The target was an ENTH-domain-containing protein from Neocallimastigaceae.

Target sequence: MDSFKNMTYWDAVGILNKVKNVVMNYSEWEIKVRDATNNEPWGASSTLMKEIARGTYQIDSFNDIMNTIYTRLTECTDDKWRQCYKALQLLEYLIKNGSEKVVKSCHENIYVIRALQKFIYVDPNGKDQGINGIISNKIYKKFNKSFQKKKKKNSILIF

Starting minibinder sequence: MSDERKEEAKRQIREMLELIEKGPGSGNTSRLKEIMREALKMFSDEEIRETLREVFEEAERRR

The predicted pose of the binder on its target:
Amino acid sequence: MDSFKNMTYWDAVGILNKVKNVVMNYSEWEIKVRDATNNEPWGASSTLMKEIARGTYQIDSFNDIMNTIYTRLTECTDDKWRQCYKALQLLEYLIKNGSEKVVKSCHENIYVIRALQKFIYVDPNGKDQGINGIISNKIYKKFNKSFQKKKKKNSILIF
Amino acid sequence: MSDERKEEAKRQIREMLELIEKGPGSGNTSRLKEIMREALKMFSDEEIRETLREVFEEAERRR
Repeated sequence: MDSFKNMTYWDAVGILNKVKNVVMNYSEWEIKVRDATNNEPWGASSTLMKEIARGTYQIDSFNDIMNTIYTRLTECTDDKWRQCYKALQLLEYLIKNGSEKVVKSCHENIYVIRALQKFIYVDPNGKDQGINGIISNKIYKKFNKSFQKKKKKNSILIF
Repeated sequence: MSDERKEEAKRQIREMLELIEKGPGSGNTSRLKEIMREALKMFSDEEIRETLREVFEEAERRR
């Protein structure tokens, strides 16, 4: 039964993703964050990362961006470790390149972020002779270093 | 994934592809959304993607 002969696999992937986004009522910004933190082996483009960072300066998009990132972090499982890695990577990028509100949001949601230490420590060596484990532990340390640095800068400015 | 779950996933995927091929029309878009909602309740994103791949592979083999 070939009622879809005029459609390639990649055409179908694109259309079904659009239908999913509509059914789930994802906003434009939620779609962008989900694209940047997907389970594909390749990373998000620098253009997409910059676009999301610009979105953190707008009140309407800021909450959509941050809530989607935290959702990705709470969906972290062994077979979806790339989503967790990319979500932390994006969050670290936003601390450096986005609105100052990002740092405040991280402080308010610190327990979601700290829970990732267990995920990182459970797989310190990874399947690839520790490569994924090293990368996961490394990205958490990079995030934490940037987060603590920005907290100090914001506290100095307040006082 | 069990054989029963896999066959249900394939059925849902094939119906969605048929509705897409027919194009927008009386009820097609609403039915497409309805099936996608049910699929997302029953299957993960990865299971849907794998099933889609299998459906296209089966169609290619019948040629």

All structures and outcomes described here were predicted by computation, and none was measured experimentally.

## Mutant 1: E18D

E18, in the binder's first helix, only grazed the target's S3. E18D was predicted to be binding-neutral, and the starting design was retained. D18 formed a hydrogen bond to S3, and binder R14 gained a salt bridge with target D2, but these peripheral contacts brought no evident benefit.

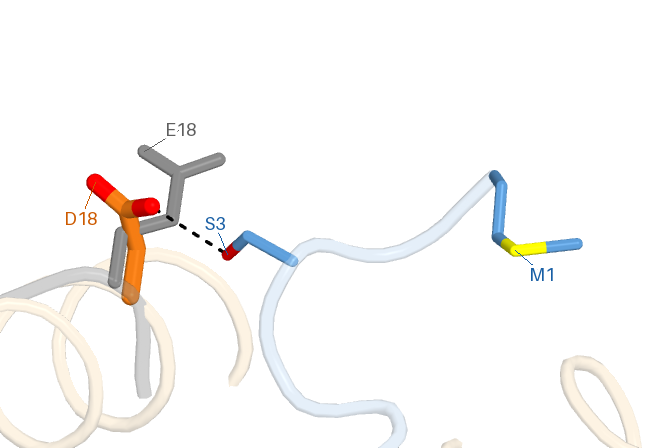
E18D beside target M1 and S3, with the old side chain in gray, the new one in orange and target residues in blue. These views use one predicted model apiece and draw its polar contacts as dashes; a bond that most other predictions lack is treated as absent in the text.

## Mutant 2: E18D + R49D + F56Y

E18D was combined with two edits in the third helix. There, R49 lay against target Y9 and V13 and paired with E40, while F56 rested on target F4, M7, T8, Y9 and A12. Predicted binding went up, and this mutant became the best design so far.

Y56 kept the ring's contacts and added a hydrogen bond to the backbone of target M7. D18 again bonded to target S3, and D49 just reached Y9 and K80. Since E18D alone had been neutral, the gain probably involved position 49, position 56 or both.

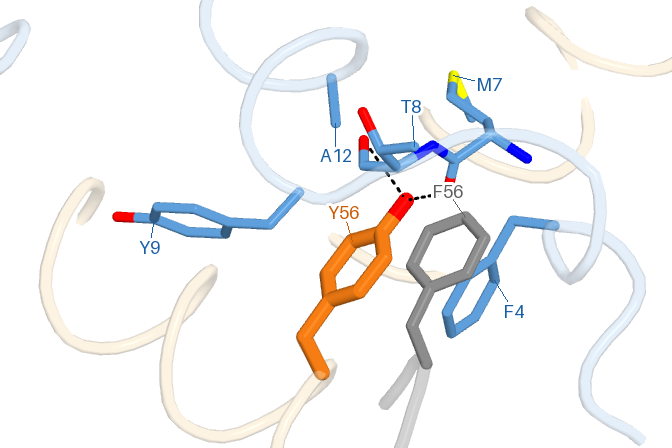
F56Y with target F4, M7, T8, Y9 and A12.

## Mutant 3: L32F + R53M + Y56L

L32, in the second helix, touched target V19, R53 touched Y9, and Y56 covered the patch from F4 to A12. Binding was predicted to be greatly weakened relative to the best design so far, and the edits were discarded. No reliable bound arrangement emerged. Loss of the ring at 56 or crowding at 32 may have contributed, but the edits could not be separated.

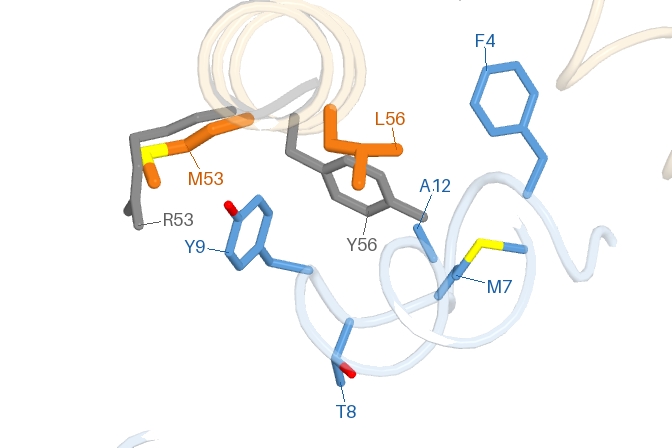
Y56L and R53M with target F4, M7, T8, Y9 and A12.

## Mutant 4: E46S

E46, early in the third helix, lay against target K80. E46S helped predicted binding and was carried forward. The serine made only slight contact with target T77 and K80, but the neighbouring binder residue D45 gained a salt bridge with K80. The smaller side chain may have freed the lysine for this pairing.

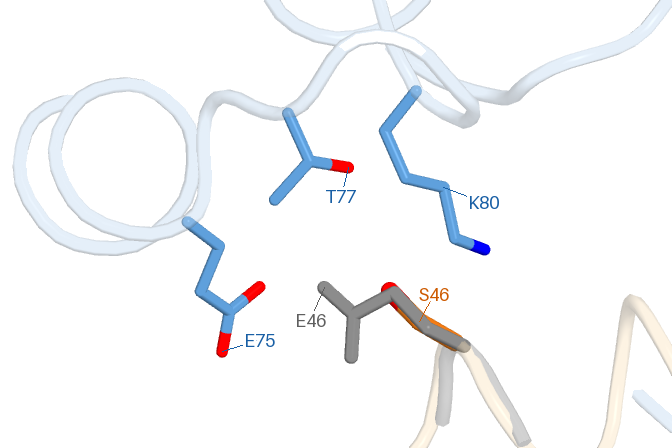
E46S with target E75, T77 and K80.

## Mutant 5: L52F

L52, in the middle of the third helix, sat against target Y9, A12, V13 and L16. L52F yielded a binder predicted to be tighter, and it was adopted.

F52 met the same four residues, and its larger ring probably filled this hydrophobic surface more completely. Binder I20 gained contact with target A12, and Y56 added a hydrogen bond to the backbone of Y9, although binder M16 and L17 lost their contacts.

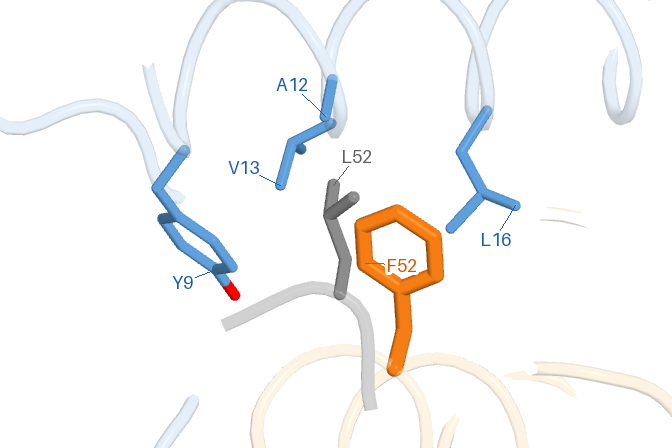
L52F with target Y9, A12, V13 and L16.

## Mutant 6: K33Q + L40K + F52T

In the second helix, K33 touched target V22 and V23 and L40 touched M24, while F52 occupied its hydrophobic patch. Set against the best design so far, the mutant's predicted affinity came out behind, and it was not kept.

Q33 retained only target V23, K40 lay against K20 and M24, and T52 reached only Y9. Poorer coverage at 52 was a plausible cause, though a new positive charge beside target K20 could also have mattered.

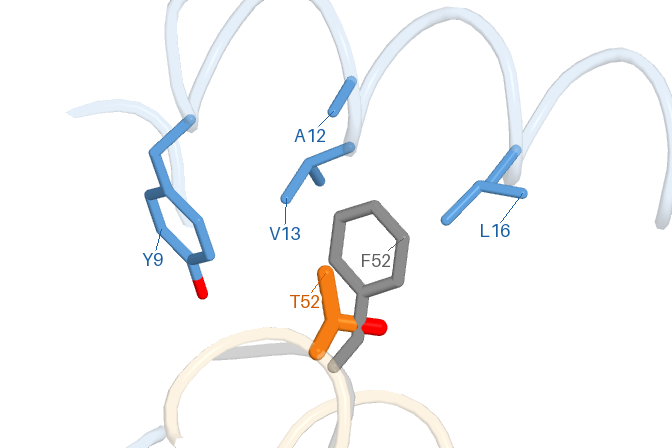
F52T with target Y9, A12, V13 and L16.

## Mutant 7: Y56I

Y56 lay against target T8, Y9 and A12 and formed hydrogen bonds to the backbone of M7 and Y9. Y56I was a large predicted loss for binding and was rejected. I56 touched only Y9, and binder I20 lost target A12 and L16. A short, branched side chain apparently could not replace the broad face of the ring.

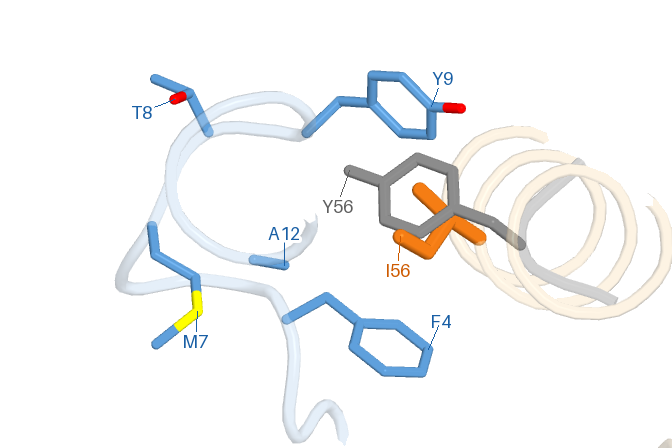
Y56I with target F4, M7, T8, Y9 and A12.

## Mutant 8: D45E

D45, at the start of the third helix, formed salt bridges with target K20, R34 and K80, close to the like-charged E75. With D45E, predicted binding rose, making this the best design so far.

E45 kept the bridges to K20 and R34, lost the one to K80 and remained near E75. The contacts alone did not explain the gain, but the extra methylene may have allowed a better approach to K20 and R34.

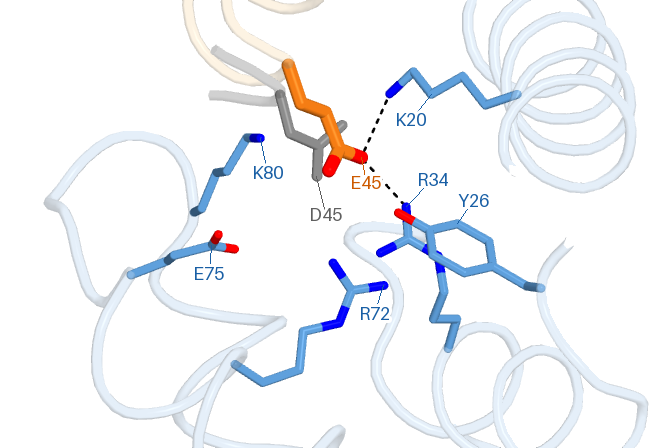
D45E with target K20, Y26, R34, R72, E75 and K80.

## Mutant 9: D49A

By this stage, binder D49 formed salt bridges with target K20 and K80. For D49A, the prediction was much weaker binding than for the best design so far, so aspartate was retained. The mutant could not be placed on the target with confidence. Alanine presumably left the two lysines without an important counter-charge.

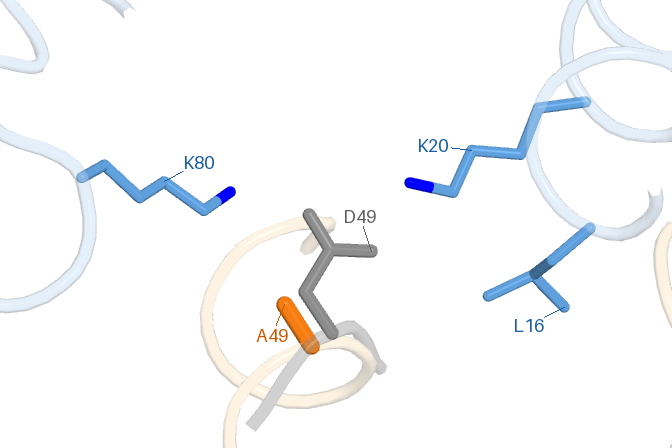
D49A, laid onto the earlier design's pose, with target L16, K20 and K80.

## Mutant 10: D3E + K33L + Y56F

Binder D3 had no stable target contact, K33 touched target V22 and V23, and Y56 lay on T8 and Y9 with its two backbone hydrogen bonds. Together, the edits neither helped nor hurt predicted binding, and none was kept.

E3 likewise found no partner, L33 touched target V19 and V22, and F56 touched T8, Y9 and A12 without hydrogen bonding. This suggested that the ring mattered more than the hydroxyl, although L33 might have masked a loss.

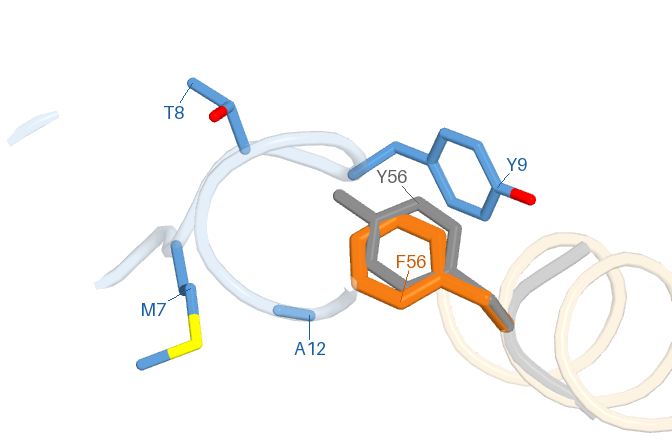
Y56F with target M7, T8, Y9 and A12.

## Mutant 11: F52G

F52 covered target Y9, A12, V13 and L16. F52G gave a binder predicted to be looser, and it was set aside. Glycine scarcely reached Y9, and new contacts from binder M16, L17 and A59 did not compensate. The edit probably left the hydrophobic patch uncovered, and glycine may also have destabilized the helix.

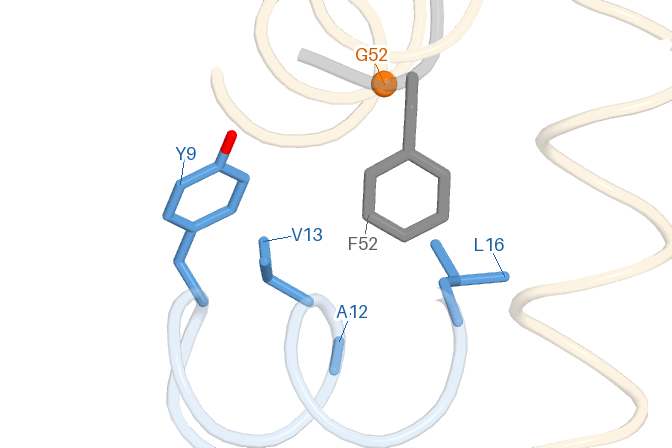
F52G with target Y9, A12, V13 and L16.

## Mutant 12: Y56Q

Y56 rested on target T8 and Y9 and bonded to the backbone of M7 and Y9. The computed affinity of Y56Q fell behind that of the best design so far, and tyrosine stayed. Q56 touched only Y9 and made neither hydrogen bond. A flexible polar side chain thus seemed another poor substitute for an aromatic ring.

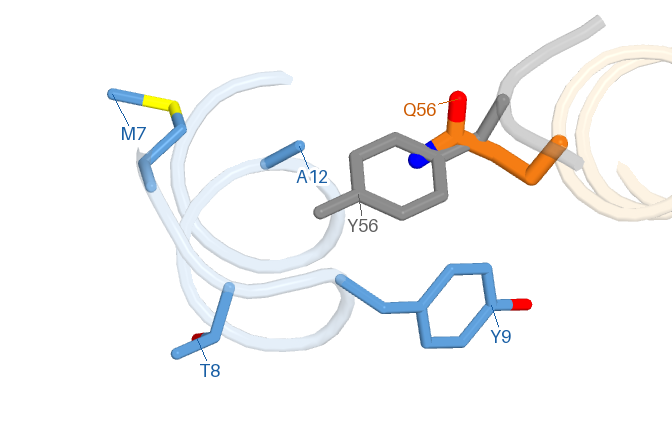
Y56Q with target M7, T8, Y9 and A12.

## Mutant 13: M36R

M36, in the middle of the second helix, lay among target L16, V19, K20 and V23. M36R was predicted to be a severe loss for binding and was dropped. No dependable model of the complex was obtained. Arginine would probably have forced a positive charge into a largely nonpolar site, next to the positive K20.

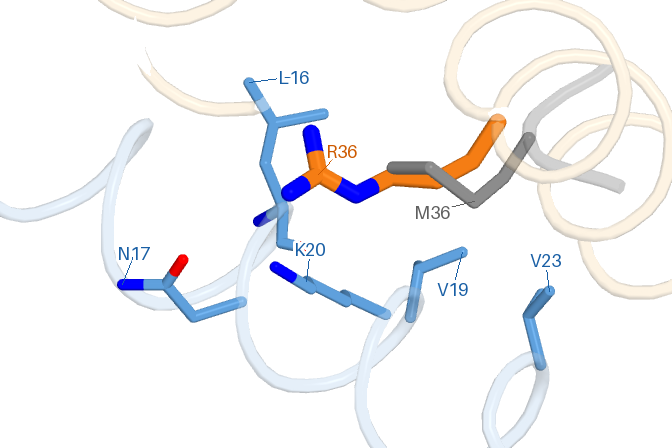
M36R with target L16, N17, V19, K20 and V23.

## Mutant 14: R53L

R53, in the third helix, touched only target Y9. With R53L, predicted binding stayed put, and the edit was not adopted. Leucine made the same contact, suggesting that arginine's charge contributed little here.

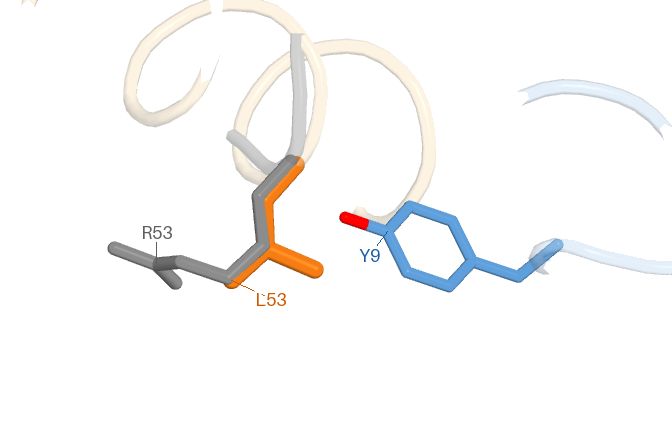
R53L with target Y9.

## Mutant 15: E45S

E45 lay against target K20 and formed salt bridges with K20 and R34. E45S was predicted to weaken binding relative to the best design so far, and it was discarded. S45 formed a hydrogen bond to K20 but no longer engaged R34, and binder F52 lost contact with target Y9. Serine was probably too short to link the two basic residues.

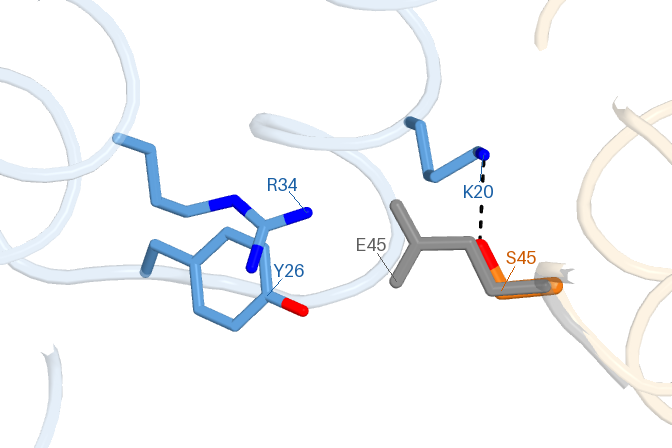
E45S with target K20, Y26 and R34.

## Mutant 16: S44T

S44, in the loop before the third helix, had no persistent target contact. S44T had no appreciable effect on predicted binding and was not carried forward. Threonine also stayed clear of the target, as expected for a conservative edit outside the interface.

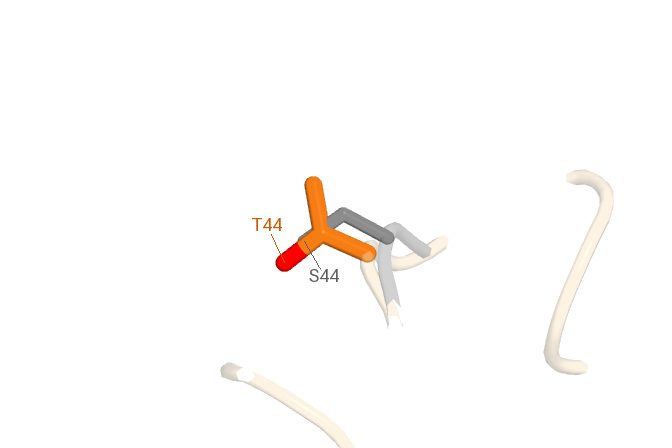
S44T, with no target residue close enough to be drawn.

## Mutant 17: R53Y

Binder R53 again had target Y9 as its sole partner. R53Y produced a binder predicted to be equivalent to the best design so far, so arginine remained. Y53 also touched only Y9. This contact appeared to accept charged, aliphatic and aromatic side chains alike.

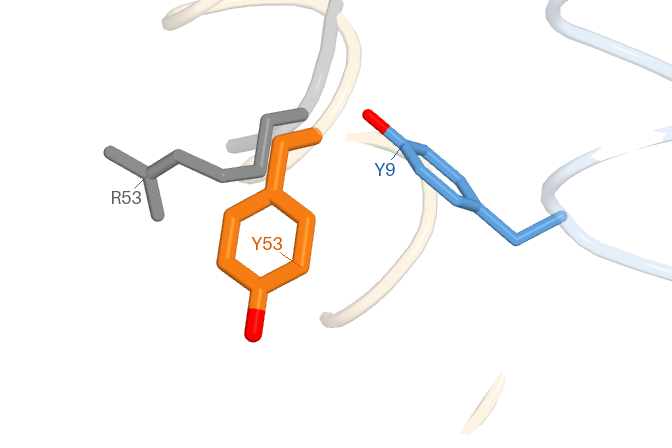
R53Y with target Y9.

## Mutant 18: E45Q

E45 bridged target K20 and R34 while lying near the acidic E75. The predicted affinity of E45Q came out even with the best design so far, and glutamate was retained.

Q45 stayed against K20 and formed hydrogen bonds to target Y26 and R34. These bonds, with relief from repulsion by E75, may have offset the lost salt bridges. Given the results for aspartate and serine, reach seemed more important than charge.

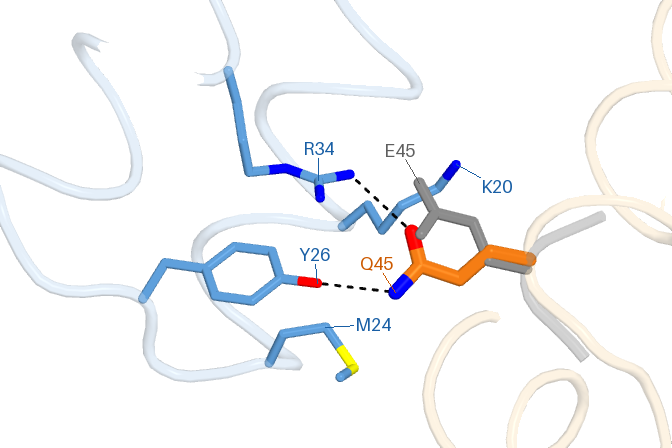
E45Q with target K20, M24, Y26 and R34.

## The final design and the target's preferences

The best design overall was mutant 8, which carried E18D + D45E + E46S + R49D + L52F + F56Y. It was predicted to bind far better than the starting design, with a confidently modelled interface.

Final sequence: MSDERKEEAKRQIREMLDLIEKGPGSGNTSRLKEIMREALKMFSESEIDETFREVYEEAERRR

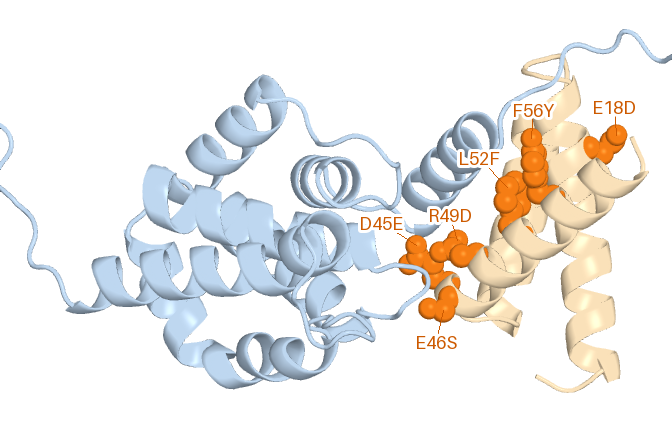
The final complex, with the target in pale blue, the binder in pale orange and side chains that differ from the start as orange spheres.

The predictions favored broad nonpolar coverage of the target's helical surface from Y9 to M24. Binder position 52 did best with phenylalanine over target Y9, A12, V13 and L16, and position 56 with an aromatic ring beside T8 and Y9. Methionine suited position 36, against target L16, V19, K20 and V23. Binder I20, L32 and L40 extended this surface, although their individual contributions were not tested.

Around the target's basic K20, R34 and K80, the predictions favored aspartate at binder position 49, a long polar side chain such as glutamate or glutamine at 45, and serine over glutamate at 46. The edits tried at 18 and 44 made little difference, as did leucine or tyrosine at 53. The changes they disfavored were removing the ring at 56, shrinking 52, placing arginine at 36, cutting 45 back to serine and stripping the carboxylate from 49.